# Mutating a minibinder against ribosomal silencing factor RsfS

The starting design was a 94-residue helical minibinder whose second and fourth helices lay against ribosomal silencing factor RsfS from Synergistota. All structures and binding effects described here are computed, and would need testing in the laboratory.

Target sequence: MKKANRLRDFEYLYNALADKRGLDIVAMDMEGSAAISDTFVLVTANSEIHMSTLRDAALEALHSQGLQSMVEGYDSSQWRLIDAGEVVVHVFSRAGRDHYKLEKLWGDAPTFHFTYED

Starting binder: SLLGKKATDEEMAKIVDLIEEIVEKVIEKNPGEESIRLARKAYAELVTLAMKLSFKAAKELVEELEEKAETPEDLLEIIKRYEEEVWEEWRRRN

Modelled complex:
Amino acid sequence: MKKANRLRDFEYLYNALADKRGLDIVAMDMEGSAAISDTFVLVTANSEIHMSTLRDAALEALHSQGLQSMVEGYDSSQWRLIDAGEVVVHVFSRAGRDHYKLEKLWGDAPTFHFTYED
Amino acid sequence: SLLGKKATDEEMAKIVDLIEEIVEKVIEKNPGEESIRLARKAYAELVTLAMKLSFKAAKELVEELEEKAETPEDLLEIIKRYEEEVWEEWRRRN
Repeated sequence: MKKANRLRDFEYLYNALADKRGLDIVAMDMEGSAAISDTFVLVTANSEIHMSTLRDAALEALHSQGLQSMVEGYDSSQWRLIDAGEVVVHVFSRAGRDHYKLEKLWGDAPTFHFTYED
Repeated sequence: SLLGKKATDEEMAKIVDLIEEIVEKVIEKNPGEESIRLARKAYAELVTLAMKLSFKAAKELVEELEEKAETPEDLLEIIKRYEEEVWEEWRRRN
């Protein structure tokens, strides 16, 4: 099995977020030490309405794959969480993304930066 | 109960700051590339876990981390236990 397959298994999710203009979409491979999920997906919104749009897009995409999601939890104008077990989606405002810095502590760990085609 | 009233923005920021401090101390006590890598993964998971918890449970998590966490493996063990309990409680509600 190739480790690239794990991150690519969620292309449906990356595409759904990109279709709704999600910014800075990054997938973090938690590499087998995972207590919560093997994959975290980060996305940035440019407004509170956009955060809601991205959250709904992620929920729909996950549901289309038969995944049940926990959305209960901290929910603010800066940061929202969708936990589908196999993958966790973090939706941030720019301020929240910069403040909490989840990906910055990730440093040299494997990541996948989803790039829209122009 | 692990689910319930959530942290405010200010309360969550304080919880995350405390988690970062705890993880940094674990890193200082456990030099080595693999230990540091594990601790950084644990940081991301601890923050994610704290978001799912009630504010009361997030404070209890921080207190347990302060008391018990000496190694990256300690962090992961505590995360795993809380995660199992959170999902059990969530499934009972849903």

Binder helix 2 covered a largely hydrophobic patch including target I36, F40, W79 and L81. Helix 4 rested on target A35, I36 and M70, while helix 1 and the preceding loop reached target Y74 and Y100. Each design below mutated the template, meaning the best binder up to that point.

## 1. L76->F

Binder L76, in helix 4, only grazed target S33 and A35. With phenylalanine there, predicted binding was unchanged, and the template was kept. The ring settled against S33, but a small polar residue probably offered it little surface to bury.

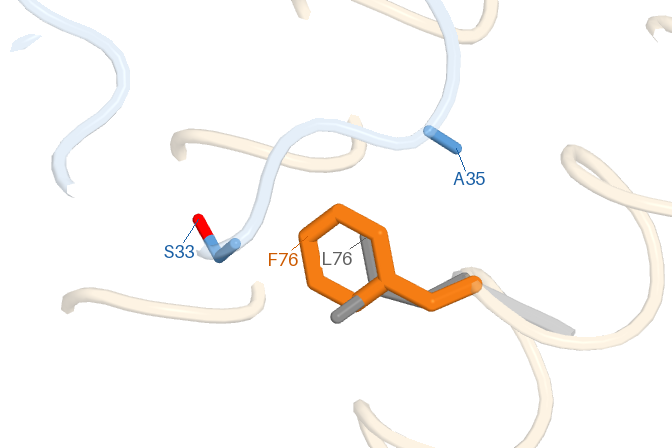
L76->F near target S33 and A35, with the old side chain gray, the new one orange and target residues blue. The close-ups each come from a single predicted structure, whose polar contacts are dashed; the description keeps to bonds found in a majority of the models.

## 2. E45->D + I79->V

Binder E45, in helix 2, contacted target M30 and A34 to I36, hydrogen bonding to the backbone of A35 and I36. Binder I79, in helix 4, leaned on those last two residues. Shortening both neither helped nor hurt in silico, so the template stayed. D45 kept only the hydrogen bond to A35, while V79 retained both neighbours, suggesting some tolerance for smaller side chains.

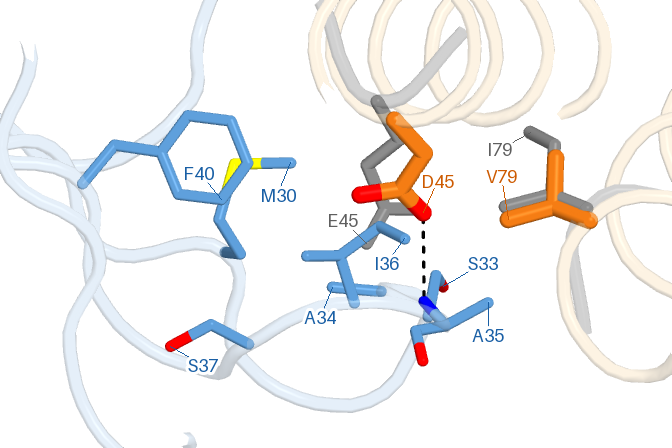
E45->D + I79->V beside target M30, A34, A35 and I36.

## 3. E45->N

This mutation removed the charge from binder E45, which gripped the backbone of target A35 and I36. The modelled interface was about as good as before, and the template was retained. N45 touched I36 and hydrogen bonded to the backbone of target S37 instead. A neutral amide can also pair with backbone groups, which may explain the even exchange.

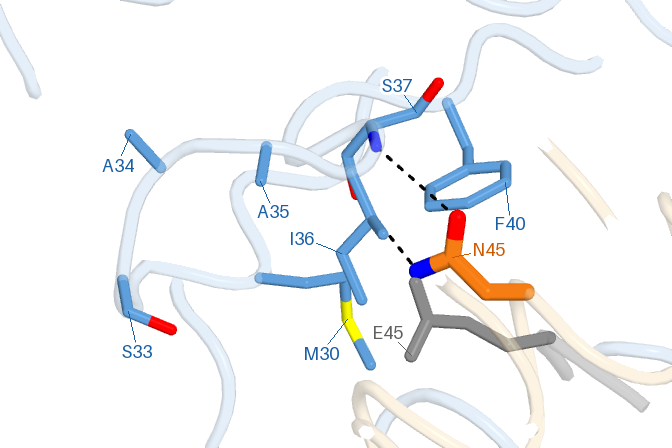
E45->N with target A35, I36 and S37.

## 4. K80->Q

Binder K80, in helix 4, made only glancing contact with target A35. Glutamine left predicted binding where it was and was not adopted. Its contact was equally faint, so the charge here apparently mattered little.

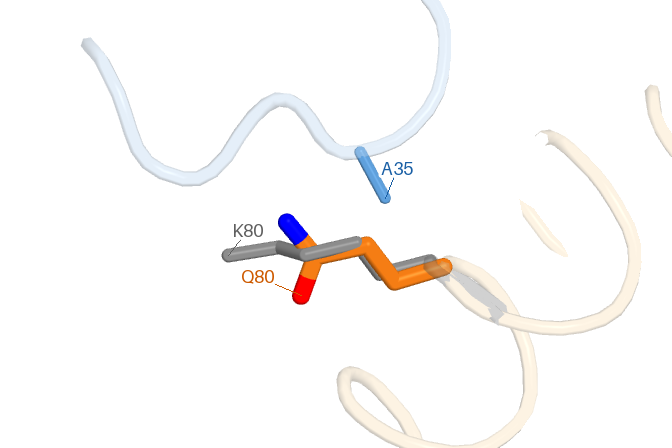
K80->Q next to target A35.

## 5. L49->V

In helix 2, binder L49 just brushed target I36. The valine design performed like the template in silico and did not replace it. V49 sat more firmly against I36, but binder M51 lost contact with target R80, and the two changes may have cancelled.

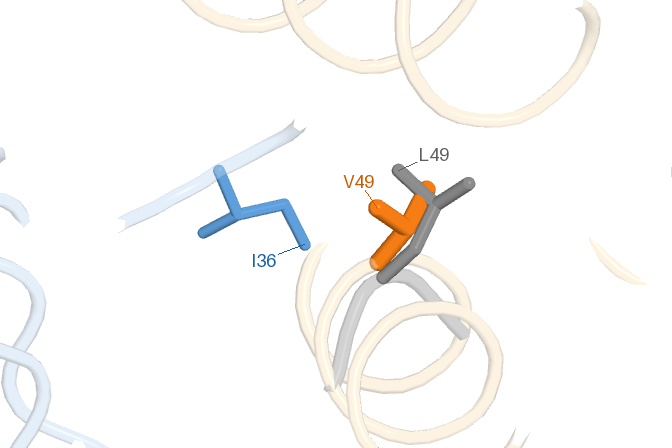
L49->V next to target I36.

## 6. E45->F + M51->L

Binder E45 held the target backbone at A35 and I36, while M51, also in helix 2, lay against target Y74 and W79 to L81. The pair was expected to make no real difference, and the template stood. F45 traded its hydrogen bonds for nonpolar contact with target M30, I36 and F40, which perhaps compensated. L51 kept its neighbours except R80. Binder T48 also lost its hydrogen bond to target H90.

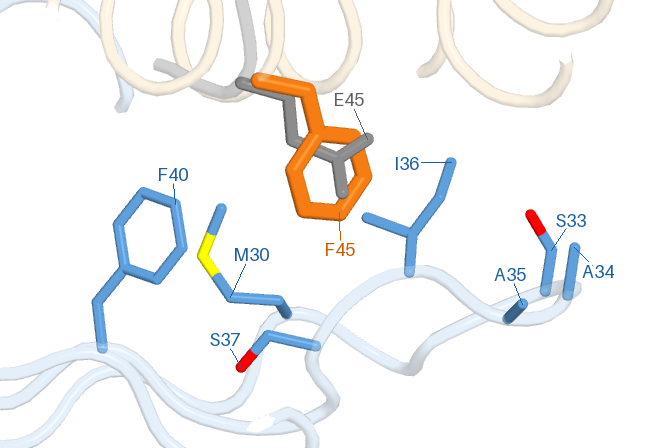
E45->F among target M30, A35, I36 and F40.

## 7. K41->G

Binder K41, in helix 2, formed a salt bridge with target E31, hydrogen bonded to S33 and the M30 backbone, and touched W106. Removing its side chain left predicted binding unchanged, and the template remained. G41 hardly reached the target, but binder R40 gained a salt bridge with target D108. Exposed polar contacts compete with water, so those of K41 may have been worth less than they appeared.

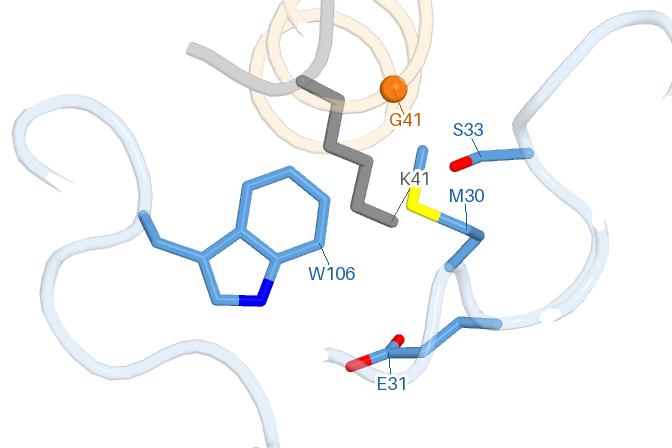
K41->G facing target M30, E31, S33 and W106.

## 8. K6->L

Binder K6, in the N-terminal loop, rested on target G73 and Y74. Leucine had no clear effect in silico and was set aside. It touched only G73, suggesting that the contact with Y74 was dispensable.

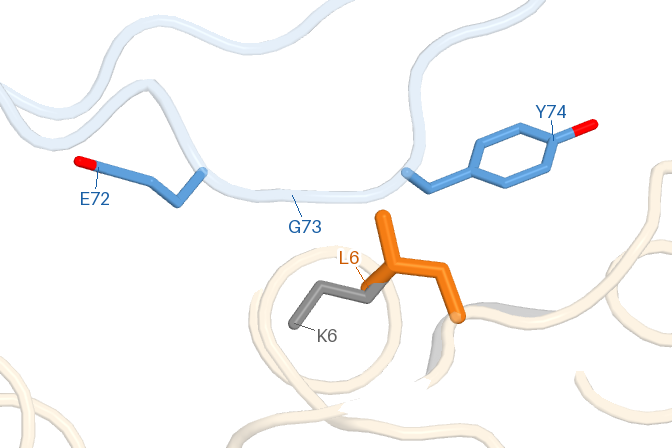
K6->L by target G73 and Y74.

## 9. K41->L + W90->F

Binder K41 made polar contacts with target M30, E31 and S33, and W90, in helix 4, covered target Q68, S69, M70 and E72. The modelled interface held steady, leaving the template in place. L41 lay against M30 and S33 without polar bonds, while F90 lost only S69. The smaller ring seemed sufficient for this surface.

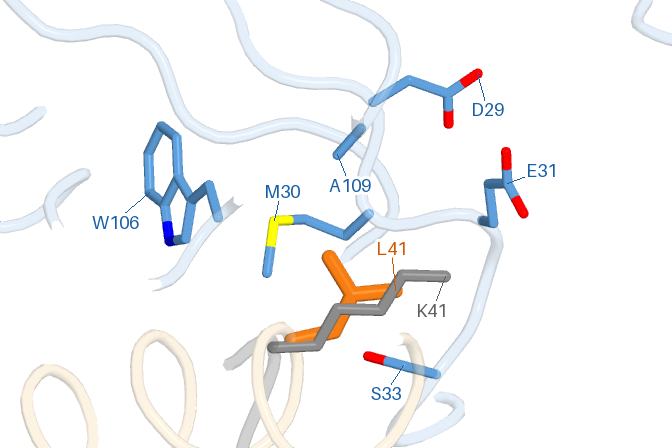
K41->L with target M30, E31, S33 and W106.

## 10. R40->K + T48->I

Both positions lay in helix 2. Binder R40 touched target L105, while T48 nestled among target I36, F40, L81 and H90, hydrogen bonding to the histidine. This design underperformed the template by a wide margin in silico and was dropped.

K40 was left nearly out of reach of L105, and I48 kept its neighbours but had no hydroxyl for H90. Design 6 had lost that hydrogen bond without penalty, so crowding by isoleucine or the loss of arginine's packing may have mattered more. Neither mutation was tested alone.

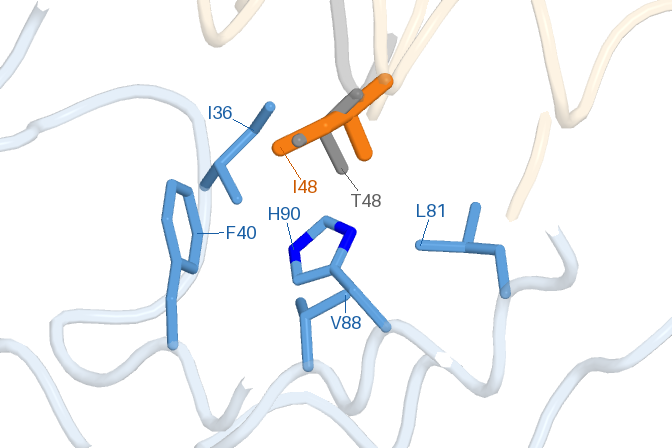
T48->I among target I36, F40, L81 and H90.

## 11. E83->D

Binder E83, in helix 4, touched target I36 and lay near a like charge, the target's own D83. Aspartate improved predicted binding, and this design became the template. Both the I36 contact and the nearby negative charge remained, so the contacts did not explain the gain. Possibly the shorter side chain eased the repulsion.

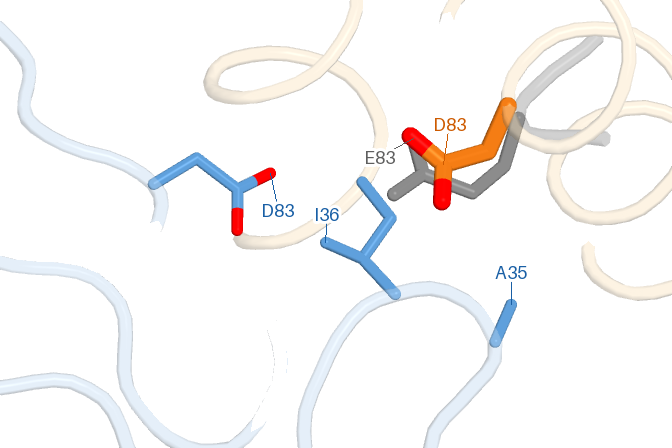
E83->D near target A35, I36 and D83.

## 12. M51->Y

Binder M51 lay across target Y74 and W79 to L81, with a backbone hydrogen bond to Y74. Tyrosine was expected neither to help nor to hurt, so design 11 stayed the template. Y51 exchanged Y74 and R80 for target E72 and G73, and hydrogen bonded to the W79 backbone. Like methionine and leucine, it covered W79 and L81, which may be the main requirement here.

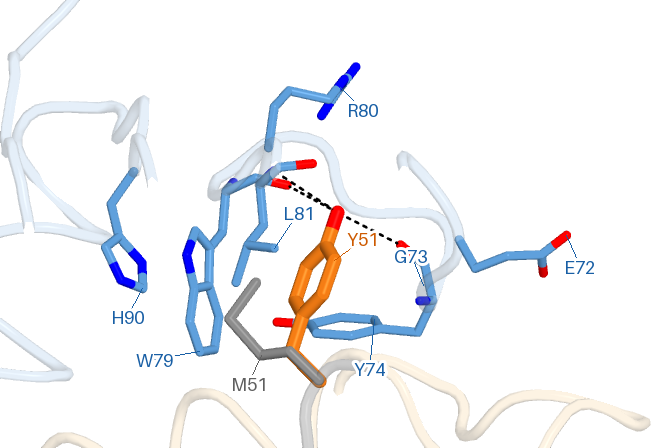
M51->Y with target E72, G73, Y74, W79 and L81.

## 13. M12->F + K41->A

Binder M12, in helix 1, touched target Y74, while K41 engaged target M30, E31 and W106. The modelled interface deteriorated, and both mutations were discarded. F12 added contacts with target W79 and Y100, whereas A41 touched only S33. Salt bridges from binder E20 to target K104 and from binder R37 to target E31 also vanished. Since glycine and leucine had been tolerated at 41 on the earlier template, the bulky F12 was the likelier cause, though it was not isolated.

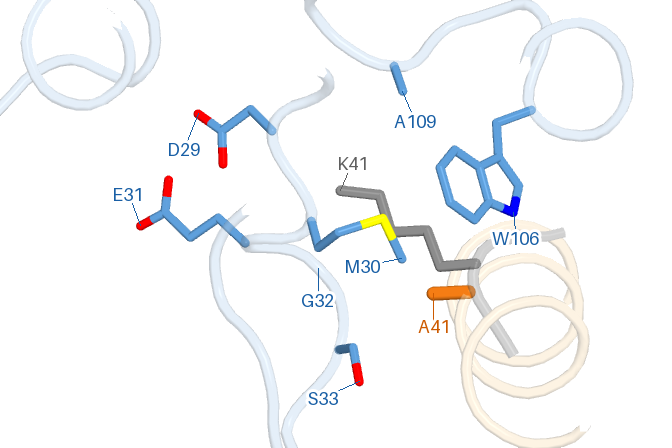
K41->A facing target M30, E31, S33 and W106.

## 14. R37->K + K52->F

In helix 2, binder R37 formed a salt bridge with target E31. Binder K52 stretched over target M70 and L81 to form another with target D83. Predicted binding was sharply reduced, and the template was kept.

Both bridges disappeared, although F52 retained its neighbours and added target E72. The R37 bridge had also gone in design 12 at no cost, which pointed tentatively to position 52. A phenyl ring there would leave target D83 without its positive partner, close to the acidic binder D83.

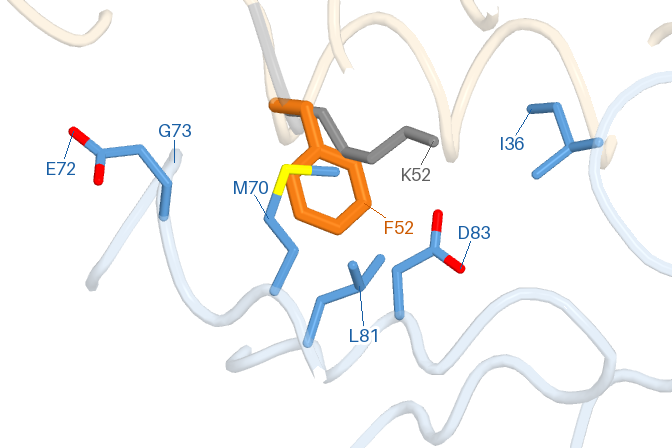
K52->F against target M70, E72, L81 and D83.

## 15. K6->M

Binder K6 lay along target G73 and Y74. With methionine, the design matched the template in silico and was not carried forward. M6 preserved both contacts, suggesting that this loop position did not depend on its charge.

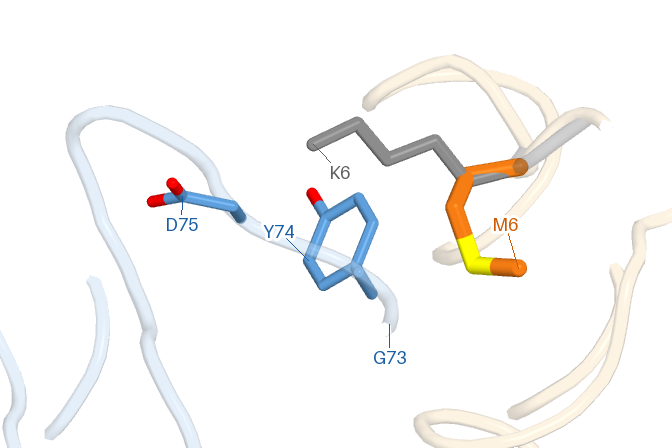
K6->M by target G73 and Y74.

## 16. A7->H + A13->L

Binder A7, in the N-terminal loop, skimmed target Y74, and A13, in helix 1, scarcely reached target H99 and Y100. Enlarging both left predicted binding essentially unchanged, so the template stayed. Each new side chain made fuller contact with those neighbours, but binder R37 and K41 lost their salt bridges to target E31, perhaps offsetting any gain.

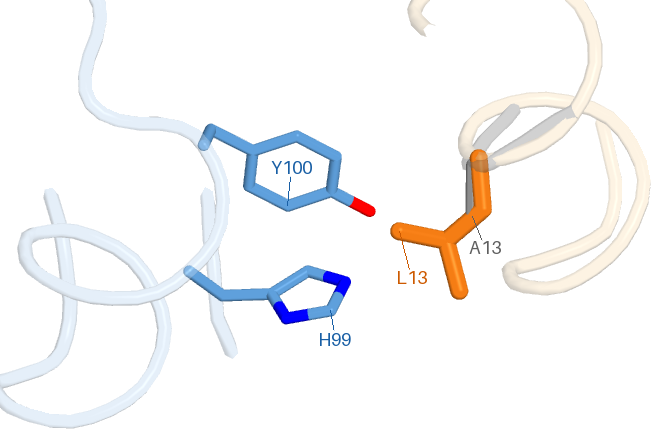
A13->L beside target H99 and Y100.

## 17. V16->A + E20->V

In helix 1, binder V16 touched target Y100, and E20 formed a salt bridge with target K104. This design outperformed the template in silico and took its place.

A16 still touched Y100, while V20 made no lasting target contact. Binder K6, D9 and M12 all left target Y74, with K6 forming a salt bridge to target E72 and D9 a hydrogen bond to target S76. The smaller alanine may have let helix 1 settle differently, but the gain could be credited only to the pair.

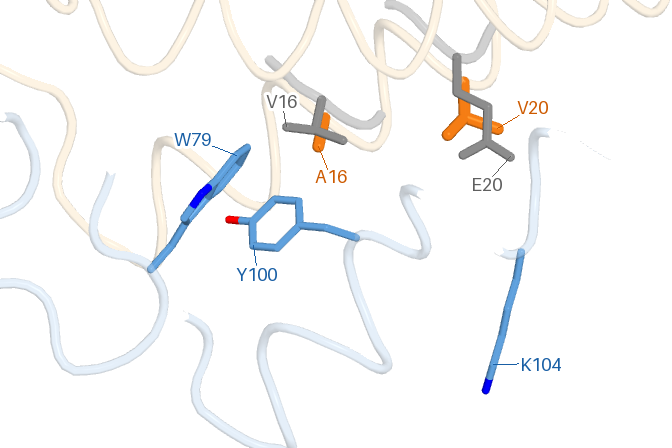
V16->A + E20->V near target W79, Y100 and K104.

## What the predictions favor against RsfS

Design 17 was the best overall. It carried V16->A + E20->V + E83->D and far outperformed the starting design in silico, with a confidently modelled interface.

Final binder: SLLGKKATDEEMAKIADLIVEIVEKVIEKNPGEESIRLARKAYAELVTLAMKLSFKAAKELVEELEEKAETPEDLLEIIKRYDEEVWEEWRRRN

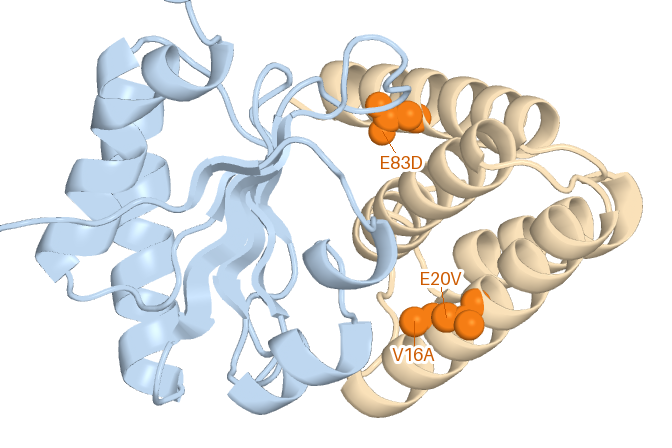
The final complex, with the target pale blue, the binder pale orange and side chains that differ from the start as orange spheres.

The predictions favor a mostly nonpolar centre, with binder V47, T48 and M51 covering target I36, F40, W79 and L81. Position 51 accepted methionine, leucine or tyrosine. In helix 4, binder V86, W87 and an aromatic residue at 90 covered target M70, although only 90 was varied.

Around target D83, the favored arrangement is a lysine at binder 52 for the salt bridge and aspartate rather than glutamate at binder 83. Near target Y100, the predictions favor alanine at binder 16 together with valine at 20. Binder positions 6, 41, 45, 49, 76 and 80 tolerated substitution but gave no clear gain.

The combinations to avoid are R40->K + T48->I, R37->K + K52->F and, less severely, M12->F + K41->A. Each put a larger hydrophobic side chain into an existing contact while shortening a basic one. On this surface, the predictions favor modest side chains and well-matched charges over added bulk.